# A Nanobody Against a Bacterial DUF5615 Domain

The surface that the nanobody covered on its target, a bacterial DUF5615 domain-containing protein, comprised a helix, the loop after it, and a nearby turn leading into a strand. All structures and outcomes described here were computed, and none was checked by experiment.

Target sequence: MRPRFLLDEHLDRTIQAQLREIHVRLIGDKGVPPRGTPDPDILTWIEHNTYILVTNNRTTMPRHLIEHLQTGGHVPGILCFPQRTSIGIYIKELRGIWESFEPDQYRDVIQYLPQRRK

Starting nanobody: QVQLVETGGGLVQAGGSLRLSCATSGFKISNFRVGWYRQAPGKERELVASITSDGSTNYADSVKGRFTISRDNAKNTISLEMNSLKPDDTAVYYCNIILGPGLDNLNWGQGTQVTVSS

This is the structural model for those sequences.
């Protein structure tokens, strides 16, 4: 099954706009968590709705993931980009993940992207 | 207090077998992806086998077909069955949870030494 992405509220909506054939939502949109929703509640929401979270510069996200898993929860996945990552890099990485998605690769982990430096 | 204790290493001739065990305490591993790593002298620690919370496994190419990872969530343990051992498998072996590269894993245990003589 193809993945669905939820963009953290700090990410540029242009990312969503450039990925038209991919299901991408932004925090604050209708039907997803509103802006300012605490990270633990976002993890519960993506678990129940089967979204992969896309975020930047979230130094506390690993702790929140550990707490979520310890209490019996799971997540479809979390993708973490560096702060100053260009929109083009987001688009390239998300399209690549969408094209060759294997759920077991992402379940219950944080992936730091881009995956390698050149 | 969280602890990881690796056991079952030893000296074995090439072609031999060993079974490693990892006991975890103070931390419930049931919802986490977990794995076995190894570190040979002068080399970086590398992941050799992993298993998801629901039992899906992955192996490094160098050990595929020879090593089998398993977990017992009720006993809070992880095992690695190693067959057809080669001198290149000589290393200290460690277990841990897998959250992603460079993330807050649990504090590493002391590991268990595996030495394969030719």
């Amino acid at each position: 099954m193809r993945p669905r992405f939820l963009l953290d509220e700090h990410l540029d909506r242009t990312i969503q706009a450039q990925l038209r054939e991919i299901h991408v939502r932004l925090i604050g949109d209708k039907g997803v968590p509103p802006r300012g929703t605490p990270d633990p509640d976002i993890l519960t929401w993506i678990e129940h709705n089967t979204y992969i979270l896309v975020t930047n510069n979230r130094t506390t996200m690993p702790r929140h993931l550990i707490e979520h898993l310890q209490t019996g929860g799971h997540v479809p996945g979390i993708l973490c980009f560096p702060q100053r990552t260009s929109i083009g890099i987001y688009i390239k990485e998300l399209r690549g993940i969408w094209e060759s998605f294997e759920p077991d690769q992402y379940r219950d982990v944080i992936q730091y992207l881009p995956q390698r430096r050149k | 207090q969280v602890q990881l204790v690796e056991t079952g290493g030893g000296l074995v001739q090439a072609g031999g077998s060993l079974r490693l065990s990892c006991a975890t305490s103070g931390f419930k591993i049931s919802n986490f992806r977990v794995g076995w790593y190894r570190q040979a002298p002068g080399k970086e620690r590398e992941l050799v086998a992993s298993i998801t919370s629901d039992g899906s496994t992955n192996y490094a190419d160098s050990v595929k077909g020879r090593f089998t990872i398993s977990r017992d969530n009720a006993k809070n343990t992880i095992s690695l069955e190693m067959n057809s051992l080669k001198p290149d498998d000589t290393a200290v072996y460690y277990c841990n949870i897998i959250l992603g590269p460079g993330l807050d894993n649990l504090n590493w245990g002391q590991g268990t030494q595996v030495t394969v003589s030719s």

Residues are numbered sequentially along each chain, without an antibody numbering scheme. In the starting design, the binder's CDR1 lay against target residues Ile66 to His74, CDR2 faced target Asp104 and Arg107, and CDR3 met the strand at target Ile110 and Tyr112. Each step mutated the binder and was compared with the reference, the best design up to that point.

## CDR1 at the end of the helix

In step 1, Lys28Thr was classified as a predicted gain in affinity. Either residue hydrogen-bonded through its backbone to target Gln70, while binder Asn31 lost a bond to the backbone of target Leu69. These contacts did not explain the gain, but they suggested that the long, charged lysine side chain was dispensable. The mutant became the reference.

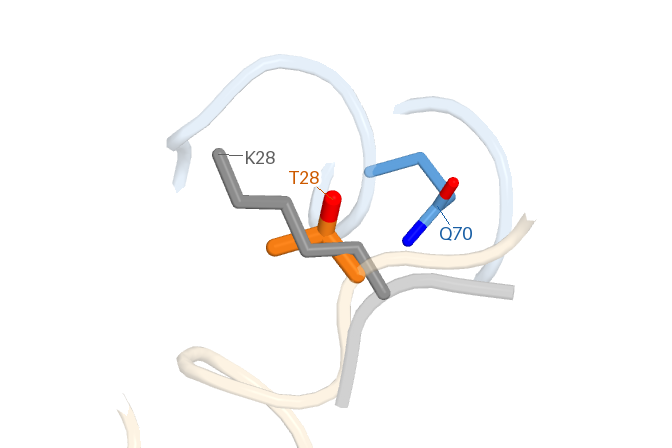
Lys28Thr beside target Gln70, with the old side chain in gray, the new one in orange and target residues in blue. Dashes in these pictures mark polar contacts in a single prediction; a bond that most other predictions lack is treated as absent in the text.

In step 2, Asn31Tyr + Pro101Arg fell far behind the reference in predicted binding and was discarded. No reliable complex emerged. Binder Asn31 had nestled against target Leu69, Gly72 and His74, hydrogen-bonding to His74 and the backbones of Gly72 and Gly73, whereas binder Pro101 had only grazed the strand. A tyrosine ring may have been too bulky for the asparagine's niche, although the mutations were not tested separately.

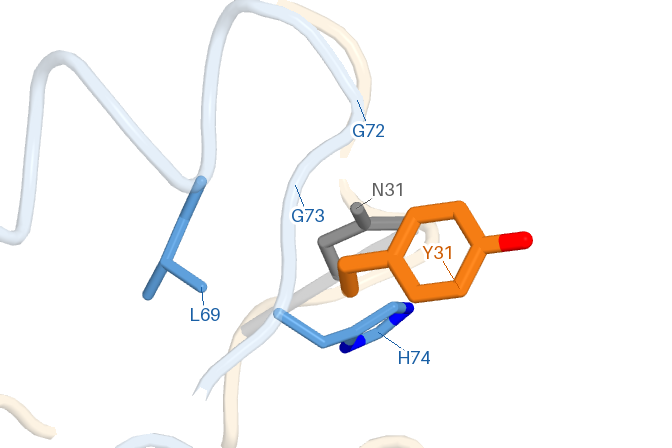
Asn31Tyr laid onto the earlier design's pose, with target Leu69, Gly72, Gly73 and His74.

## The strand and the turn before it

For step 3, the model indicated that Gly100Ser + Leu103Gly likely enhanced binding. Binder Gly100 had scarcely reached target Ile110, but serine packed against both Ile110 and Tyr112. Removing the leucine gave up its contacts with target Pro62, Ile110 and Tyr112.

Nearby, binder Pro101 now met target Gln111, and the binder's own Asp104 packed against and hydrogen-bonded to target Tyr112. Binder Ser56 lost its bond to target Asp104. CDR3 seemed to have settled differently along the strand, and the pair was carried forward, with neither mutation credited alone.

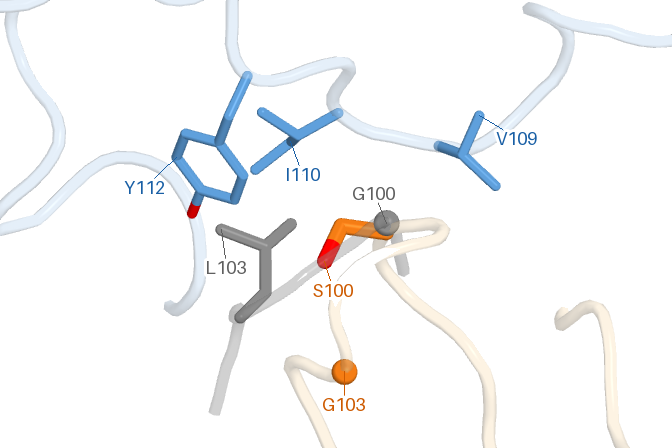
Gly100Ser + Leu103Gly, with the old binder laid onto the new pose near target Val109, Ile110 and Tyr112.

Step 4, Pro101Gly, was classed as strongly affinity-reducing in the prediction and was dropped. The proline had rested on target Gln111, and the mutant had no dependable pose. Glycine offered no side chain for packing and made three consecutive glycines in CDR3, which may have left the loop too flexible.

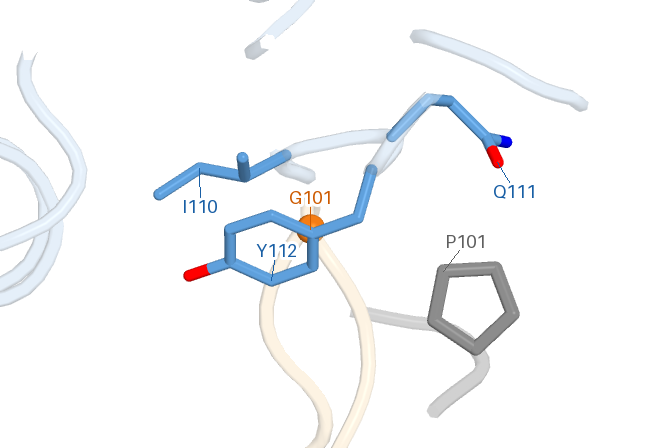
Pro101Gly laid onto the earlier design's pose, with target Ile110, Gln111 and Tyr112.

In step 5, Ser53Gly was a setback for predicted binding and was not kept. This CDR2 serine had lightly touched target His74 and Asp108, while glycine made no lasting contact. Binder Ser100 gained a hydrogen bond to the backbone of target Ile110, and binder Pro101 reached target Val109, so the loss was hard to explain from contacts. The serine may have supported the shape of CDR2.

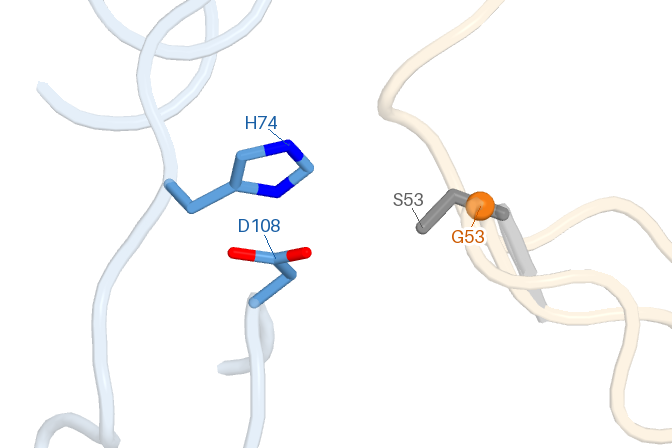
Ser53Gly near target His74 and Asp108.

In step 6, Asp54Gly likely had little effect on binding, according to the model. The aspartate had formed a salt bridge with target Arg107 in the starting design, but only brushed it in this reference. Glycine lost even that contact, suggesting that the charge pair contributed little at this stage. The reference stood.

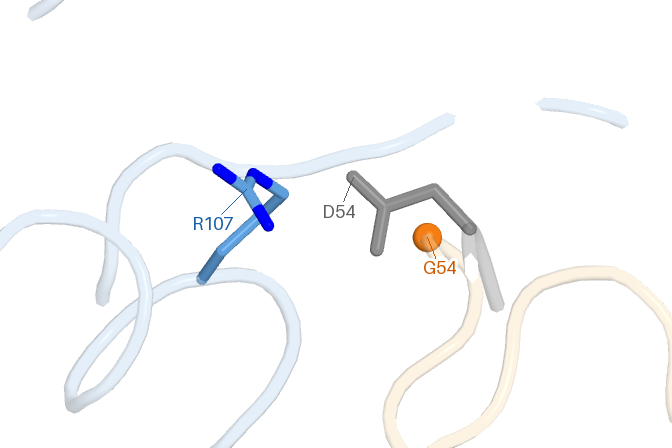
Asp54Gly near target Arg107.

Step 7, Pro101Leu, was classified as a predicted enhancement of affinity. Proline's packing on target Gln111 gave way to only glancing contact with Ile110 and Gln111, so closer packing was not the explanation. Unlike proline, leucine has a backbone NH and can readily extend like a strand, and unlike glycine it retains a side chain. That combination may have suited the loop, and the mutant became the reference.

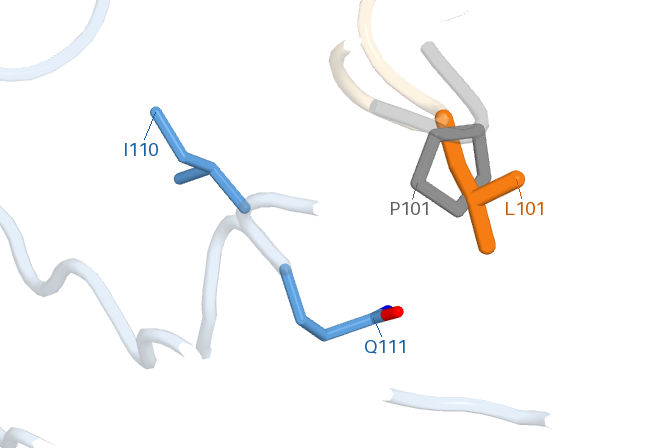
Pro101Leu beside target Ile110 and Gln111.

## The helix, its loop and the strand edge

In step 8, Asn31Asp was a large retreat from the reference in modelled binding and was rejected. Aspartate kept the packing and hydrogen bond with target His74, but lost the packing on Leu69 and Gly72 and the bonds to the backbones of Gly72 and Gly73. The two side chains are almost the same size, but only asparagine can donate hydrogen bonds to backbone carbonyls. A negative charge probably fitted poorly among those oxygens.

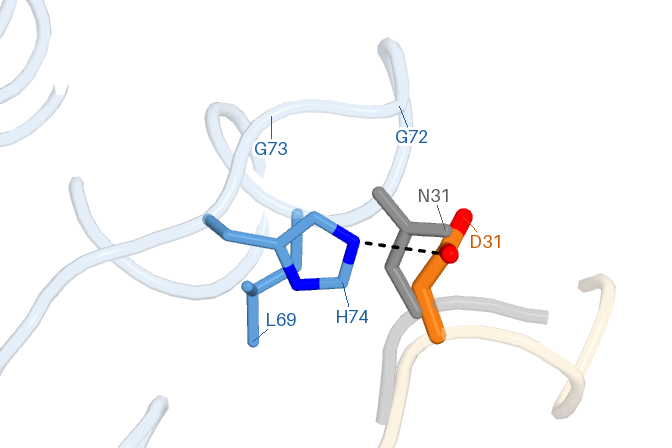
Asn31Asp with target Leu69, Gly72, Gly73 and His74.

In step 9, Phe27Tyr + Leu101Tyr likely strengthened binding, by the model's account. Binder Tyr27 packed on target Ile66 and Gln70, as phenylalanine had. Binder Tyr101 replaced the leucine's light touch with packing on target Val109 and Gln111, and its backbone hydrogen-bonded to those of Ile110 and Tyr112, as a neighboring strand would.

Binder Ser56 regained its bond to target Asp104, while binder Asp104 let go of target Tyr112. The new strand contacts offered a plausible reason for the gain, though the step did not separate the tyrosines. Both entered the reference.

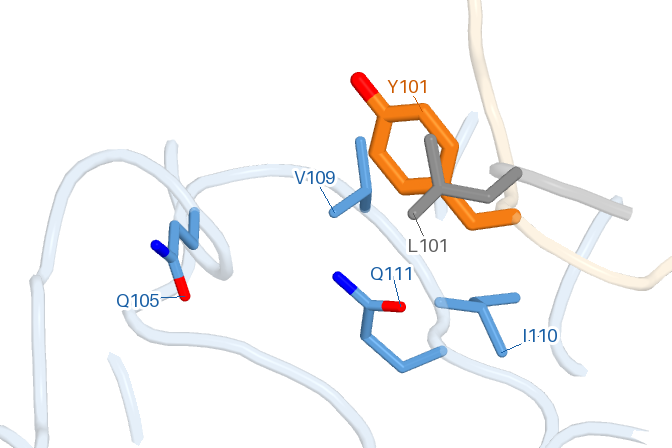
Leu101Tyr with target Gln105, Val109, Ile110 and Gln111.

Step 10, Tyr27Lys, was classed as a severe loss of predicted affinity and was discarded. The ring had lain on target Ile66 and Gln70, and with lysine the model found no convincing pose. A flexible, charged chain was presumably a poor substitute for a flat surface against this partly nonpolar patch.

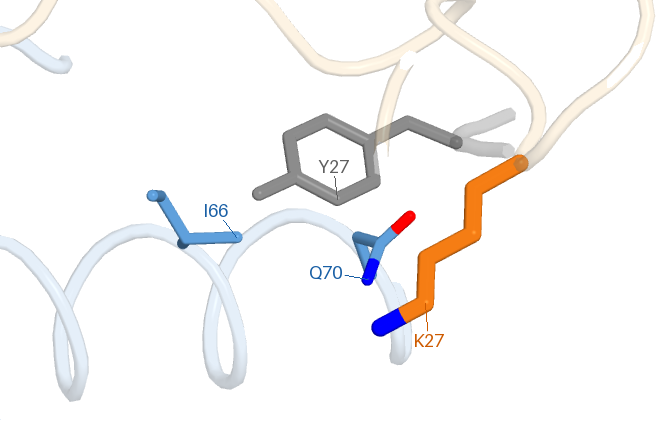
Tyr27Lys laid onto the earlier design's pose, with target Ile66 and Gln70.

## CDR3 and the contacts flanking it

In step 11, Ile98Ser left predicted binding far below that of the reference, which was retained. Binder Ile98 had only skimmed target Asp108 and Val109, yet the mutant could not be placed with confidence. The isoleucine may have mattered through nonpolar packing within the nanobody, which a small polar residue could not supply.

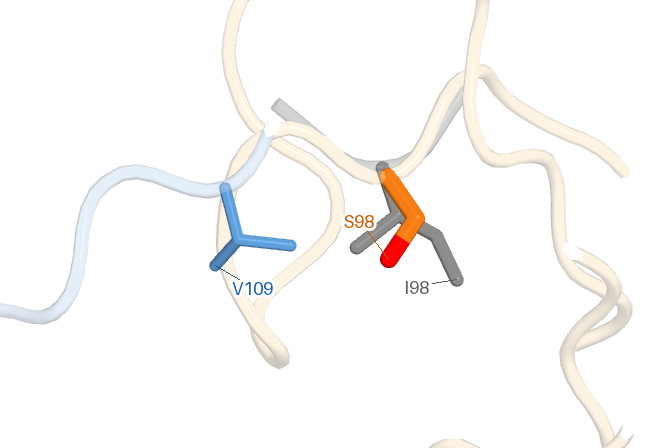
Ile98Ser near target Val109.

For step 12, the model suggested that Tyr27Phe + Gly102Thr likely diminished binding, and the pair was dropped. Binder position 27 still packed on target Ile66 and Gln70, and position 102 still just touched target Tyr112.

The changes lay elsewhere. Binder Tyr101 lost its packing on target Val109 and its backbone bond to Ile110, and binder Ser56 lost its bond to target Asp104. Binder Asp104 gained contacts with target Pro62 and Tyr112. Threonine may have restricted a bend that glycine allowed, but loss of the tyrosine hydroxyl could also have contributed.

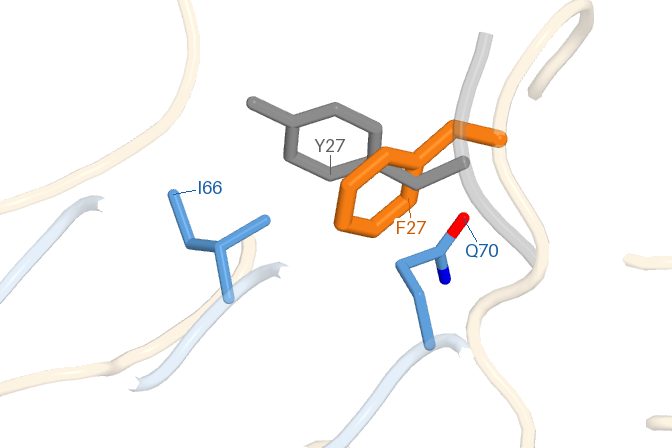
Tyr27Phe against target Ile66 and Gln70.

Step 13, Ile98Val, was classified as sharply affinity-reducing in the model and was not adopted. Valine, just one carbon smaller, kept the faint contact with target Asp108 and Val109. Binder Tyr101 gained a bond to the backbone of target Gln105, but binder Asn31 lost its hydrogen bonds to target Gly72, Gly73 and His74. This distant effect suggested that Ile98 helped position the binding loops.

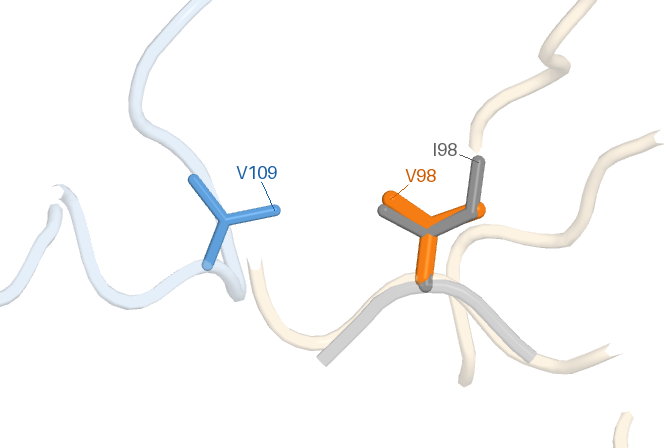
Ile98Val near target Val109.

In step 14, Ile98Gly was a major step backward for computed binding and was set aside. Slight contact with target Asp108 and Val109 persisted, while binder Tyr27 lost its packing on target Ile66. So small a change hardly accounted for the result. Together, serine, valine and glycine implied that the isoleucine's full bulk was needed.

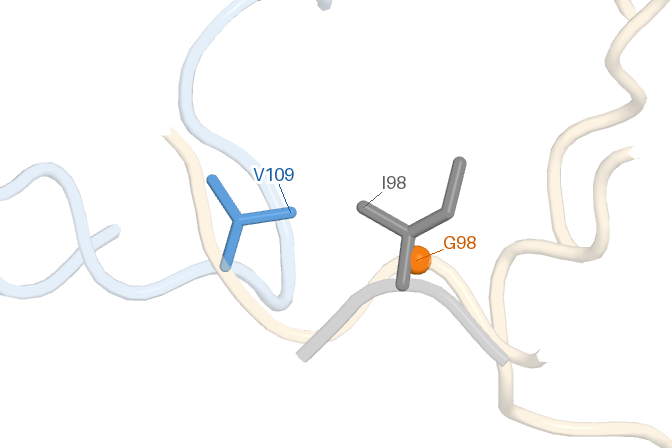
Ile98Gly near target Val109.

In step 15, Ser100Arg likely weakened binding greatly, the model indicated, and serine was kept. Arginine still packed on target Tyr112, added a hydrogen bond to it and reached Pro62, but it gave up Ile110. The new contacts evidently did not compensate, perhaps because a long, charged side chain fitted badly into this largely nonpolar site.

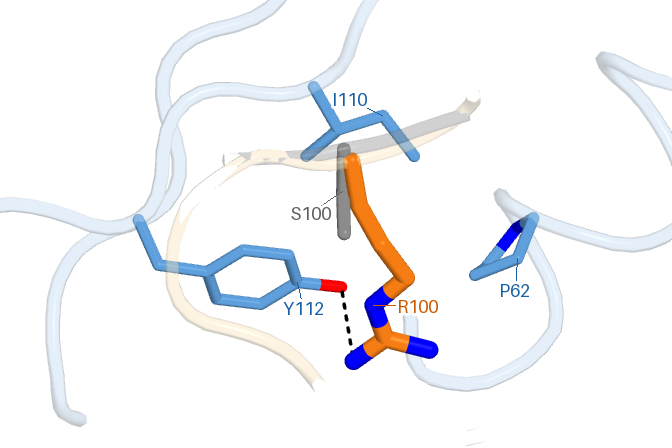
Ser100Arg with target Pro62, Ile110 and Tyr112.

## The helix face and the adjoining strand

Step 16, Tyr27Val + Ser53Asn, was classed as lowering predicted affinity and was rejected. Valine touched target Gln70 but no longer Ile66, and asparagine lost the serine's slight contact with target His74 and Asp108. Binder Thr28 lost its bond to target Gln70, and binder Asn31 exchanged its contacts with target Gly72 for a bond to the Gln70 backbone. Binder Ile97 now met target Ile66. The shorter valine may have let CDR1 slip, although either mutation could have caused the decline.

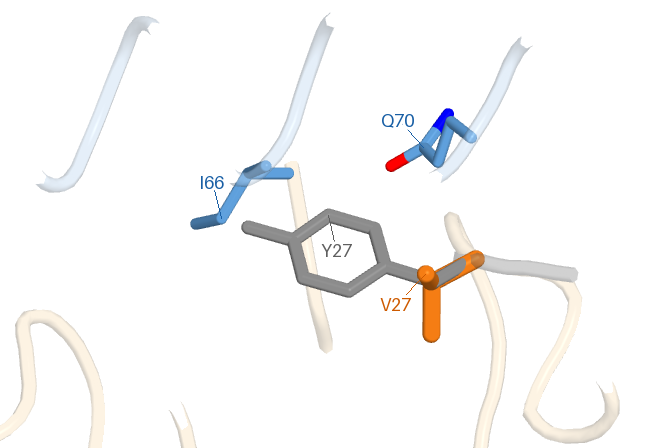
Tyr27Val beside target Ile66 and Gln70.

In step 17, Tyr101Met trailed the reference in predicted binding and was not carried forward. Methionine preserved the backbone bonds to target Ile110 and Tyr112 and the packing on Gln111, but lost Val109. This single mutation suggested that the broad tyrosine ring added something beyond backbone pairing.

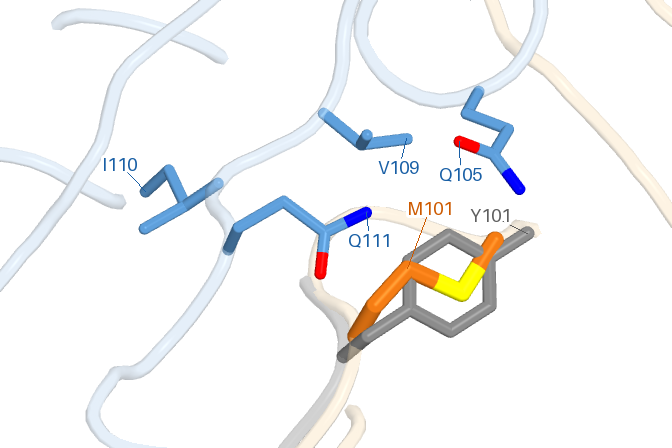
Tyr101Met with target Gln105, Val109, Ile110 and Gln111.

In step 18, Gly26Ile + Tyr27Trp likely reduced binding in the model, so the reference stayed. Tryptophan kept the packing on target Ile66 and Gln70, while isoleucine lost the glycine's marginal contact with Gln70. The contacts gave no clear cause. Either the larger ring or the loss of a flexible glycine could have strained CDR1.

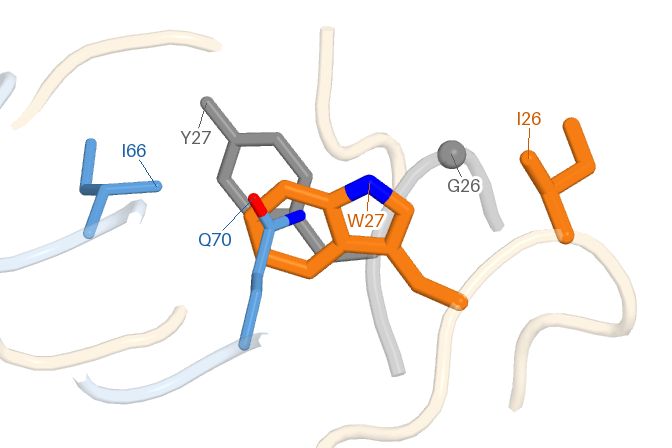
Gly26Ile + Tyr27Trp near target Ile66 and Gln70.

Step 19, Thr28Asn + Leu99Asn, was classified as a large predicted loss of affinity and was discarded. No credible pose remained. Binder Thr28 had bonded through its backbone to target Gln70, whereas binder Leu99 had packed on target Pro62, Leu65 and Ile66 and paired its backbone with Ile110. A polar amide on that hydrophobic patch was the likelier cause, though it was not tested alone.

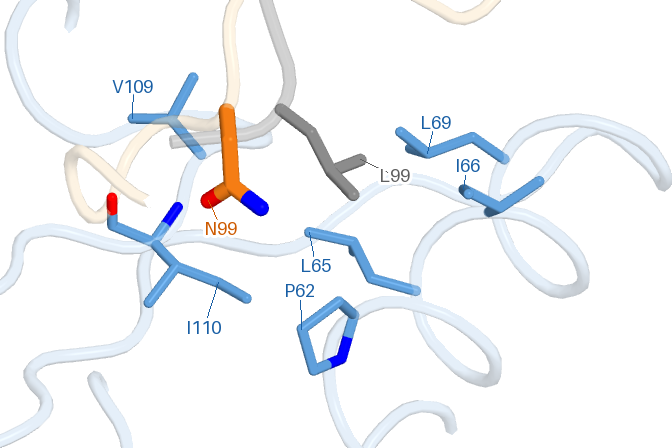
Leu99Asn laid onto the earlier design's pose, with target Pro62, Leu65, Ile66, Leu69, Val109 and Ile110.

## The interface as a whole

The best design was the reference established in step 9, which differed from the start by Phe27Tyr + Lys28Thr + Gly100Ser + Pro101Tyr + Leu103Gly. Its predicted binding was far better than that of the starting nanobody, and its interface was modelled with confidence.

Final nanobody: QVQLVETGGGLVQAGGSLRLSCATSGYTISNFRVGWYRQAPGKERELVASITSDGSTNYADSVKGRFTISRDNAKNTISLEMNSLKPDDTAVYYCNIILSYGGDNLNWGQGTQVTVSS

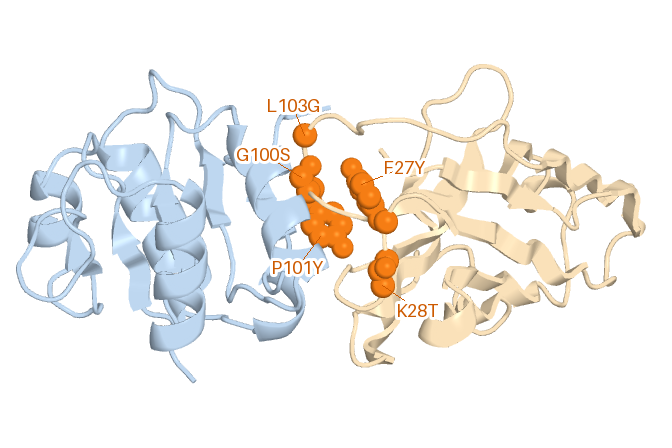
The final complex, with the target in pale blue, the binder in pale orange and the side chains that differ from the start as orange spheres.

On the target helix, the predictions favored nonpolar cover from binder Leu99, Phe32 and an aromatic residue at position 27, with tyrosine in the best design. Threonine was preferred to lysine at binder position 28. The target loop from Gly72 to His74 called for the neutral amide of binder Asn31.

Along the target strand, the predictions favored a small serine at binder position 100 and a tyrosine at 101 that combined backbone pairing with side-chain packing, followed by glycines at 102 and 103. Binder Arg33 and Ser56 supplied hydrogen bonds to the target's turn, while the salt bridge from binder Asp54 to target Arg107 was of uncertain value.

The changes to avoid, on these predictions, were lysine at binder position 27, aspartate at 31, arginine at 100, glycine at 53 or 101, and probably a polar residue at 99. Binder Ile98 was best left intact, since every smaller replacement tried was costly even though it made little contact with the target.